The target is a glutaredoxin from Actinomycetota.

Target sequence: MRDGSVMEIVLLSQDHCKWCDDAKAILERITPAYPASFVVVDLDSAAGRELAARGGVLFPPGLFIDGDLFSYGRLSQRKLARELDQQLSNRDQR

Starting nanobody, numbered sequentially along its chain: QVQLVESGGGLVQPGRSLRLSCAASGYIASLYTRAWYRQAPGKQRELVASITRNGRANYADSVKGRFTISRDNGKNTVYLQMNSLKPEDTAVYYCNVLAYDYWGQGTQVTVSS

Computed backbone of the complex, before any changes:
């Protein structure tokens, strides 16, 4: 079963944030291997603050997949890649 | 523990084809996306192609239409068919399972007249 939709990832990030820098590097490395794209939103922007509040992000980085909070704080590549694999598997079962 | 072994690299003339193989030891690798990355001297490692456990493929723009990724879960092996090879395809090609951050040792592809 083919599904042409691209998973959309949002990374809430701040300057001077090591875990944010690490998360960006993870996303740059692995999202090309999936039907996924990501954008970085500045947590200190109006849009970033609103998203953090709605999503329950207590400290950066925050990561959303298709609008749903995936994690905040230190990002795990292994957990993210496993989640992306699971979501694709779920789509194929439909 | 998962081991990944790449093979099929070599020296070929522009316009020729090569087929790379990535055999995994252990079935857990068949549960997750397998990807081919490549790294030319002095450059960063870049995605070439990926394939999900259900066979959905994704390709870098630079190889679309020329490269085809496939998998045979019965043999726990992923293949990269590389057609119409160009000098800029010269690199070490690496196989990877991103969900476990496992990499093979790489296989050299050189495209030169």
């Amino acid at each position: 079963m083919r599904d042409g939709s691209v998973m959309e990832i949002v990374l809430l990030s701040q300057d001077h944030c090591k875990w944010c820098d690490d998360a960006k590097a993870i996303l740059e490395r692995i999202t090309p291997a999936y039907p996924a794209s990501f954008v970085v939103v500045d947590l200190d922007s109006a849009a970033g603050r609103e998203l953090a509040a709605r999503g329950g992000v207590l400290f950066p980085p925050g990561l959303f997949i298709d609008g749903d909070l995936f994690s905040y704080g230190r990002l795990s590549q292994r957990k993210l890649a496993r989640e992306l694999d699971q979501q694709l598997s779920n789509r194929d079962q439909r | 523990q998962v081991q990944l072994v790449e093979s099929g690299g070599g020296l070929v003339q522009p316009g020729r084809s090569l087929r790379l193989s990535c055999a995994a030891s252990g079935y857990i690798a068949s549960l997750y996306t397998r990807a081919w990355y490549r790294q030319a001297p002095g450059k960063q490692r870049e995605l070439v192609a990926s394939i999900t456990r259900n066979g959905r493929a994704n390709y870098a723009d630079s190889v679309k239409g020329r490269f085809t990724i496939s998998r045979d879960n019965g043999k726990n092996t992923v293949y990269l068919q590389m057609n119409s090879l160009k000098p800029e395809d010269t690199a070490v090609y690496y196989c990877n399972v991103l969900a476990y951050d496992y990499w093979g040792q790489g296989t050299q592809v050189t495209v030169s007249s």

All structures and effects on binding here are computed rather than measured, so they may be mistaken.

## Mutant 1

Q: The binder's Arg53 grazes the target's Ser89, and its Tyr100 lies against the target's Arg82. What do Arg53→His and Tyr100→Asp do together?

A: They are predicted to impair binding, and the starting design remains the running best. No reliable pose emerges. Losing the ring beside Arg82 may be the cost, but the two substitutions cannot be separated.

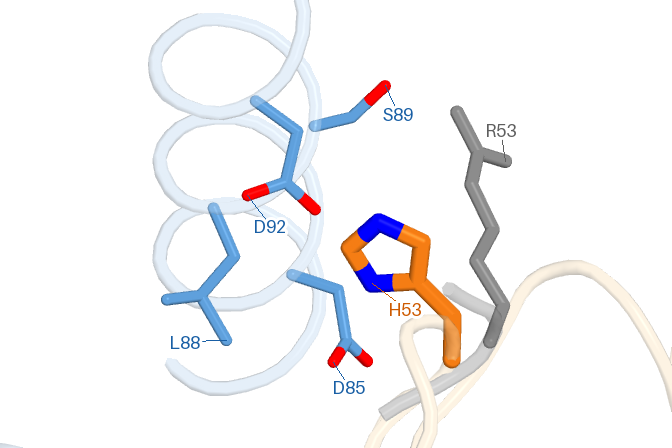
Arg53→His near target Asp85, Leu88, Ser89 and Asp92, with the old side chain in gray, the new one in orange and target residues in blue. Throughout, dashed lines are the polar contacts of just the one model drawn; the text goes by what most predictions agree on, which may be fewer bonds.

## Mutant 2

Q: Asp101, in the binder's CDR3 loop, only brushes the target's Gln77. How does Asp101→Tyr fare?

A: It is disfavored by the calculation. A large ring replaces a small acid, but with no dependable model of the complex, contacts cannot explain the result.

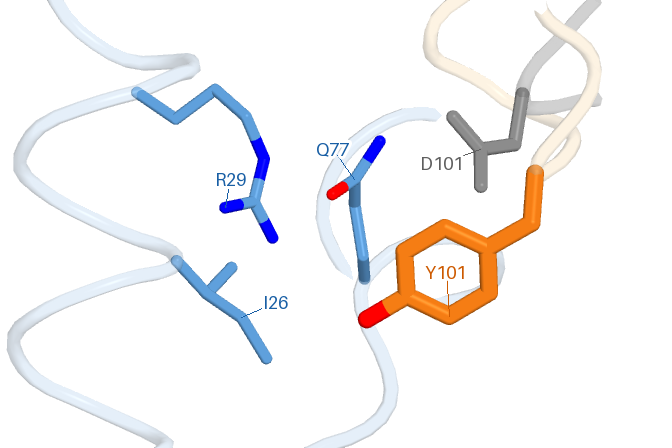
Asp101→Tyr with target Ile26, Arg29 and Gln77.

## Mutant 3

Q: The binder's Leu98 rests on the target's Ile30, and its backbone hydrogen-bonds to the target's Gln77. What comes of Leu98→Phe?

A: The predicted effect is negative, and the binder's placement is uncertain. Both side chains are hydrophobic, so the difficulty may lie in fitting a larger, flat ring against the helix that carries Ile30.

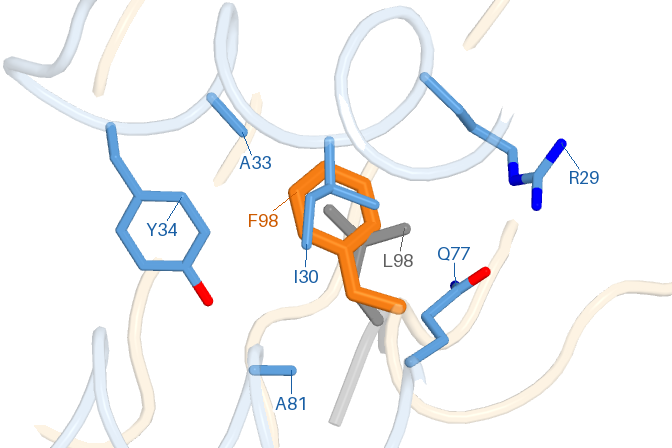
Leu98→Phe among target residues including Ile30, Tyr34 and Gln77.

## Mutant 4

Q: The binder's Arg56 forms a salt bridge with the target's Asp92, while its Asp101 just reaches the target's Gln77. What happens with Arg56→Asn and Asp101→Ile?

A: The calculation disfavors the pair and finds no trustworthy pose. Neutral asparagine cannot keep the salt bridge, though the hydrophobic side chain at position 101 could equally be responsible.

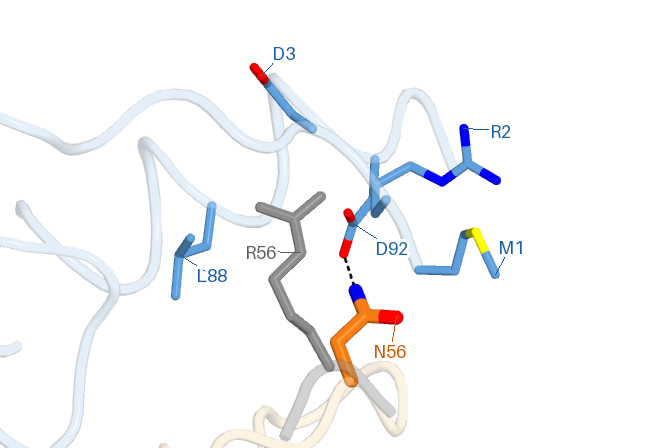
Arg56→Asn with target Met1, Arg2, Asp3, Leu88 and Asp92.

## Mutant 5

Q: The binder's Asn58 hydrogen-bonds to the backbone of the target's Pro32, and its Asp101 skims the target's Gln77. What is the effect of Asn58→Leu with Asp101→His?

A: Predicted binding is about unchanged, and neither is kept. Leu58 lies against the target's Tyr34 and Pro35, and His101 against Gln77, but the binder's Leu98 loses its backbone hydrogen bond to Gln77. The new packing and the lost hydrogen bonds may roughly cancel.

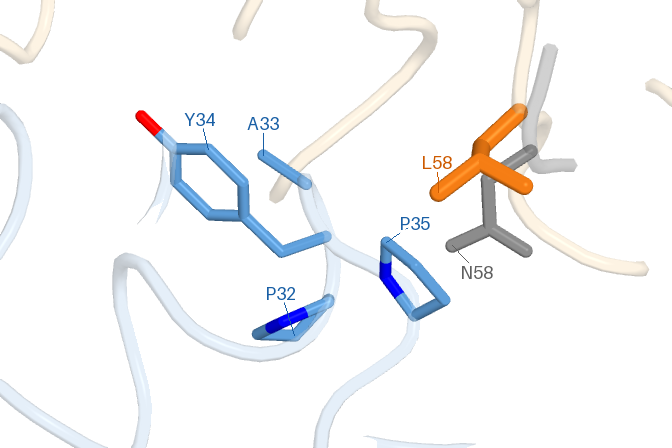
Asn58→Leu beside target Pro32, Ala33, Tyr34 and Pro35.

## Mutant 6

Q: Thr33, in the binder's CDR1, touches the target's Tyr34 and hydrogen-bonds to the target's Asp85 through both side chain and backbone. The binder's Arg56 pairs with the target's Asp92. How do Thr33→Asp and Arg56→Ser fare?

A: This mutant is predicted to impair binding and cannot be placed reliably. Both substitutions make the binder more negative opposite an acidic stretch of helix. Asp33 would probably repel Asp85, and serine cannot form a salt bridge.

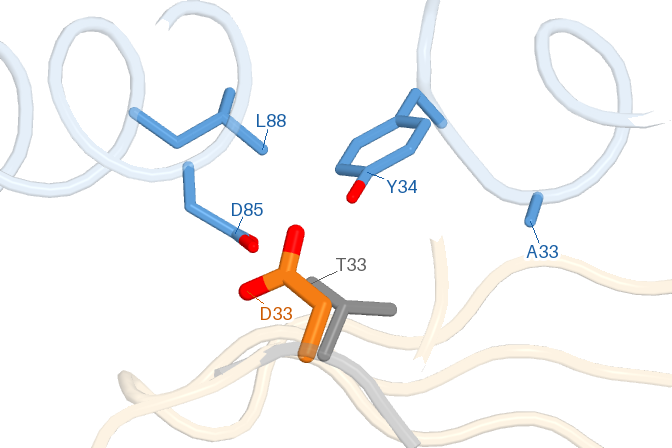
Thr33→Asp laid onto the earlier design's pose, with target Ala33, Tyr34, Asp85 and Leu88.

## Mutant 7

Q: Asn58, in the binder's CDR2, makes a hydrogen bond to the target's backbone at Pro32. What does Asn58→Ile do?

A: It is predicted to improve binding, and this mutant becomes the running best. Ile58 settles against the target's Tyr34 and Pro35, in the loop just past a helix. Their rings offer a largely nonpolar surface, and covering it appears to be worth more than the hydrogen bond. Leucine reaches the same residues in mutant 5, where its different shape or the accompanying Asp101→His may account for the lack of gain.

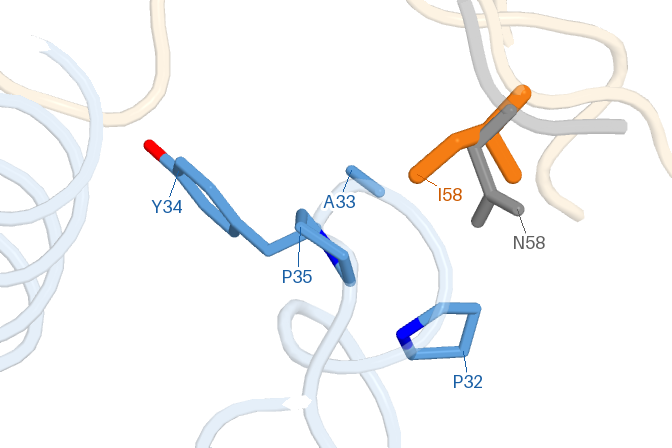
Asn58→Ile beside target Pro32, Ala33, Tyr34 and Pro35.

## Mutant 8

Q: The binder's Leu98 and Tyr100 sit against the target's Ile30 and Arg82, respectively. What follows from Leu98→Asp and Tyr100→Met?

A: Their predicted effect is negative. The binder adopts a different pose, in which Asp98 forms a salt bridge with the target's Arg2 and Met100 contacts the target's Arg54. An acid is a poor partner for Ile30, so the shift may reflect a spoiled fit at the original site.

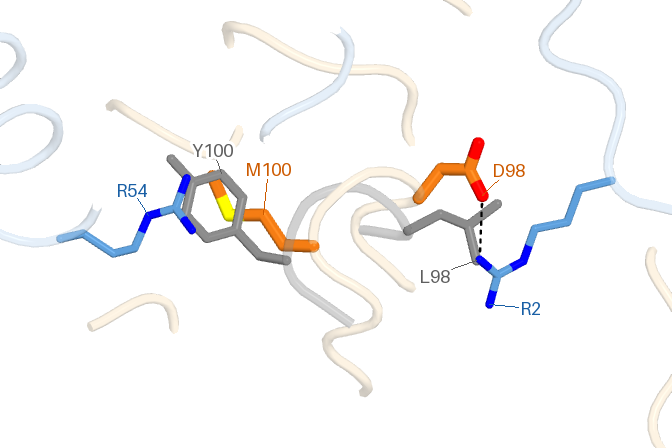
Leu98→Asp and Tyr100→Met with target Arg2 and Arg54, the old binder laid onto the new pose.

## Mutant 9

Q: The binder's Ala99 nestles against the target's Ala81 and Arg82, with a backbone hydrogen bond to the latter. The binder's Tyr100 also touches Arg82. What about Ala99→Arg with Tyr100→Arg?

A: The calculation strongly disfavors them, leaving no credible pose. Added positive charges would probably repel Arg82, and the space that holds alanine may be too tight for arginine.

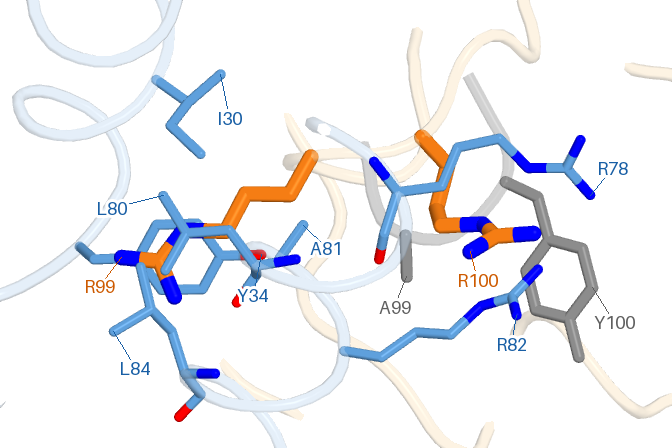
Ala99→Arg and Tyr100→Arg laid onto the earlier design's pose, near target residues including Arg78, Ala81 and Arg82.

## Mutant 10

Q: The binder's Tyr32 lies along the target's Arg82 and Asp85, and its Leu98 meets the target's Ile30. How do Tyr32→Arg and Leu98→Lys turn out?

A: They are predicted to impair binding greatly. The complex is too uncertain to show new contacts, but the previous pose would put positive charge beside both Arg82 and the nonpolar Ile30. Either mismatch could be costly.

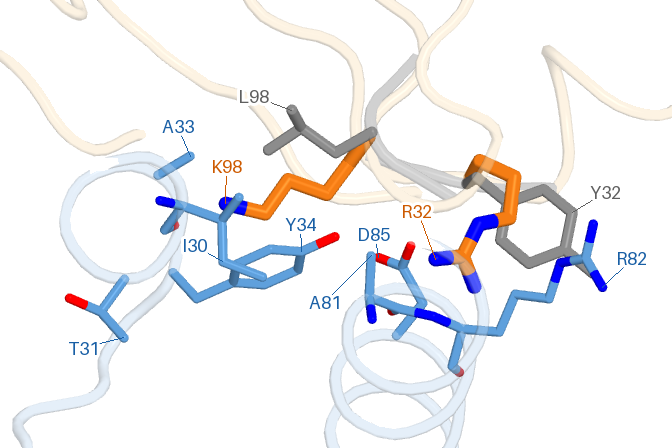
Tyr32→Arg and Leu98→Lys laid onto the earlier design's pose, near target residues including Ile30, Arg82 and Asp85.

## Mutant 11

Q: With the binder's Tyr32 on the target's Arg82 and Asp85, and its Leu98 on the target's Ile30, what do Tyr32→Trp and Leu98→Phe do?

A: The predicted effect is large and negative, with no convincing pose. Both side chains grow, which suggests crowding. Leu98→Phe is already disfavored alone in mutant 3, so the tryptophan's share is unclear.

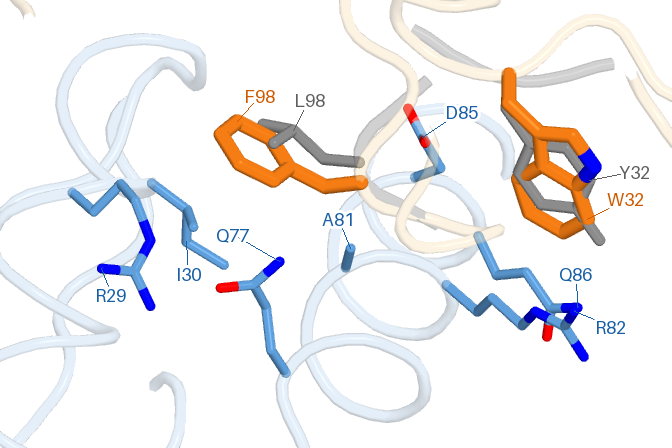
Leu98→Phe and Tyr32→Trp among target residues including Ile30, Gln77, Arg82 and Asp85.

## Mutant 12

Q: The binder's Asn54 touches and hydrogen-bonds to the target's Asp92, and its Tyr100 leans on the target's Arg82. What results from Asn54→Phe and Tyr100→Phe?

A: The calculation is essentially indifferent, so the running best stays. Phe54 lies against the target's Ser89 and Asp92, perhaps making up for the lost hydrogen bond. Phe100 keeps the contact with Arg82, while the binder's Tyr32 loses its own.

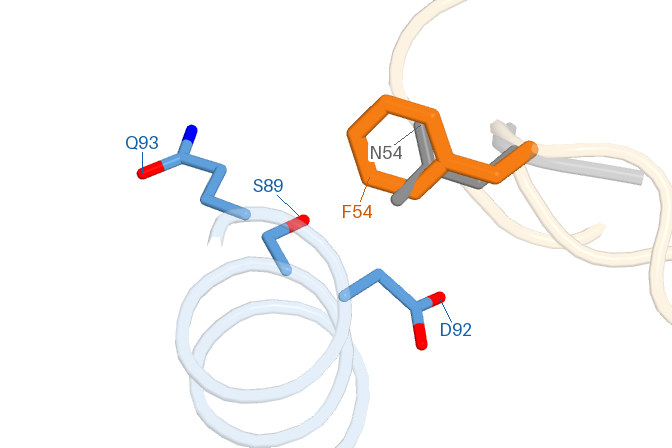
Asn54→Phe with target Ser89, Asp92 and Gln93.

## Mutant 13

Q: In the running best, Tyr32 contacts the target's Arg82 and Asp85, and Leu98 the target's Ile30. What is predicted for Tyr32→Gly with Leu98→Arg?

A: The pair is heavily disfavored by the calculation, and no pose can be trusted. Glycine removes the ring and may loosen CDR1, while arginine brings a long, charged side chain to a nonpolar spot. Both could contribute.

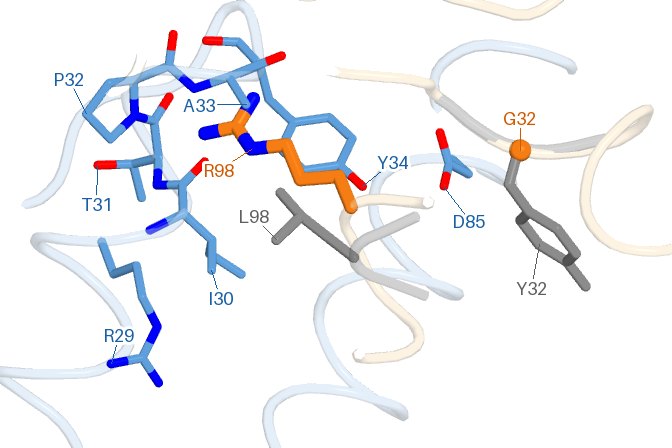
Leu98→Arg and Tyr32→Gly laid onto the earlier design's pose, near target residues including Ile30, Tyr34 and Asp85.

## Mutant 14

Q: The binder's Leu31 has no consistent contact with the target, and its Tyr100 rests on the target's Arg82. How do Leu31→Lys and Tyr100→Phe fare?

A: The predicted effect is positive, and both join Ile58 in the running best. Lys31 also lacks a regular partner, Phe100 stays on Arg82, and the binder's Tyr32 again loses its contact with that arginine. These contacts do not explain the gain, although they suggest that position 100 can do without the hydroxyl. Neither substitution is tested alone, so neither can take the credit.

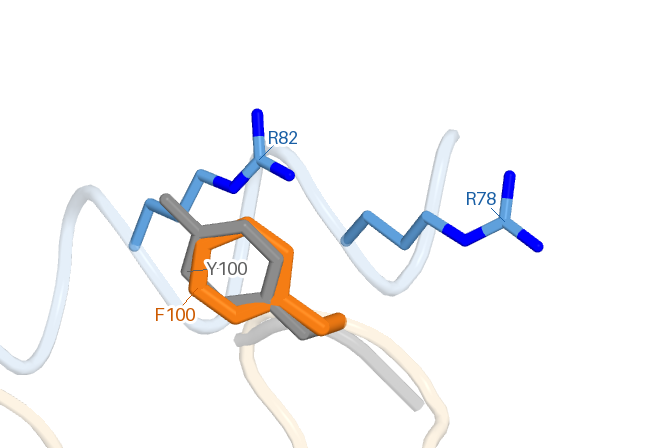
Tyr100→Phe beside target Arg78 and Arg82.

## Mutant 15

Q: Ser50, in the binder's CDR2, sits against the target's Ala33 and hydrogen-bonds to its backbone. What does Ser50→Lys do?

A: It is predicted to impair binding severely, and the binder has no well-defined placement. Serine is short enough to bond to the target's backbone at close range, and lysine probably cannot fit in the same space.

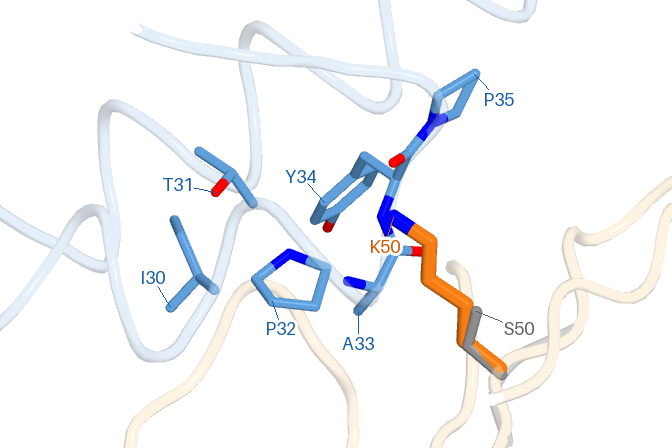
Ser50→Lys laid onto the earlier design's pose, with target residues Ile30 through Pro35.

## Mutant 16

Q: The binder's Asn54 lies against and hydrogen-bonds to the target's Asp92, and its Phe100 contacts the target's Arg82. What comes of Asn54→His and Phe100→Lys?

A: The calculation disfavors this mutant. His54 only grazes the target's Ser89 and Asp92, and Lys100 puts a positive charge close to Arg82. Repulsion is a plausible cause, as is losing the hydrogen bond at position 54 without the packing that phenylalanine supplies in mutant 12.

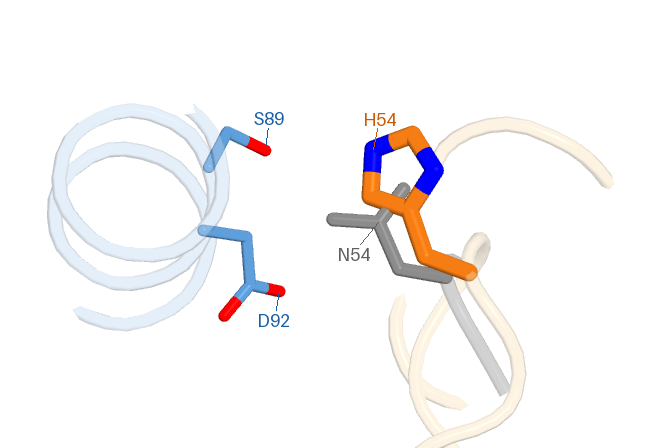
Asn54→His with target Ser89 and Asp92.

## Mutant 17

Q: The binder's Thr52 just brushes the target's Leu88, and its Arg53 now has no stable partner on the target. What happens with Thr52→Leu and Arg53→Asn?

A: The pair is favored by the calculation and is carried forward. Leu52 reaches the target's Pro35 and Leu88, and Asn53 hydrogen-bonds to the target's Ser89. Leucine seems to span nonpolar surface between loop and helix, while a short amide suits the serine hydroxyl. Either or both may produce the gain.

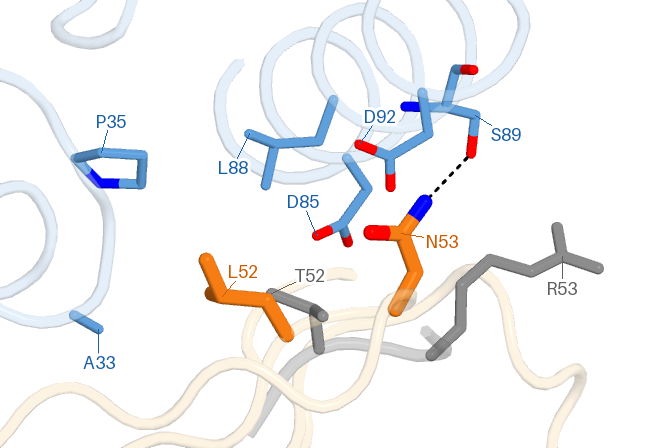
Arg53→Asn and Thr52→Leu among target residues including Pro35, Leu88 and Ser89.

## The final design

Mutant 17 is the best overall and is predicted to bind far better than the starting design. It carries Leu31→Lys, Thr52→Leu, Arg53→Asn, Asn58→Ile and Tyr100→Phe.

Final sequence: QVQLVESGGGLVQPGRSLRLSCAASGYIASKYTRAWYRQAPGKQRELVASILNNGRAIYADSVKGRFTISRDNGKNTVYLQMNSLKPEDTAVYYCNVLAFDYWGQGTQVTVSS

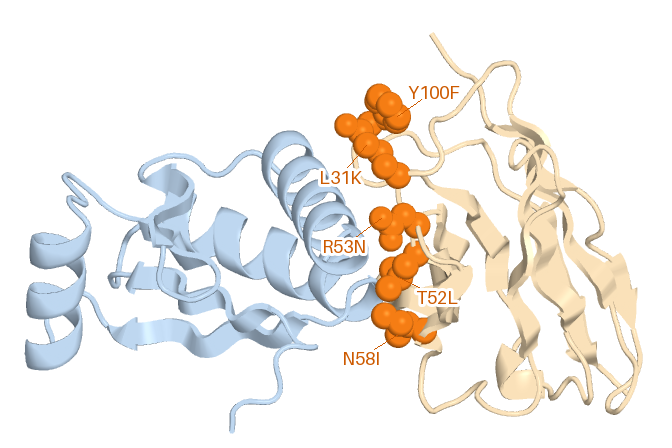
The whole final complex, with the target in pale blue, the binder in pale orange and the side chains that differ from the start as orange spheres.

## What this target wants

The predictions favor a binder that covers the target's Arg29 to Pro35 together with its helical stretch from Gln77 to Asp92. They favor aliphatic side chains facing the target's Tyr34, Pro35 and Leu88: isoleucine at binder position 58 has the clearest support, and leucine at 52 is favored jointly with a hydrogen-bonding asparagine at 53.

Elsewhere on the binder, they favor keeping Leu98 on the target's Ile30, small Ser50 at its Ala33, and Tyr32 and Thr33 at its Asp85. The target's Arg82 appears to suit a small residue at binder position 99 and an aromatic ring at 100. Of these, only positions 50 and 98 are tested singly.

The final model also has the binder's Asn54 hydrogen-bonded to the target's Asp92, and its Asp101 bonded to the target's Gln77 and lying against Arg78. Framework residues Tyr37 and Leu47, never varied, meet the target's Arg29 backbone and its Pro32 and Ala33, respectively.

The predictions disfavor designs that put positive charge beside the target's Arg82, an acid beside its Asp85, a charged or aromatic side chain at binder position 98, or a long one at binder position 50 or 99.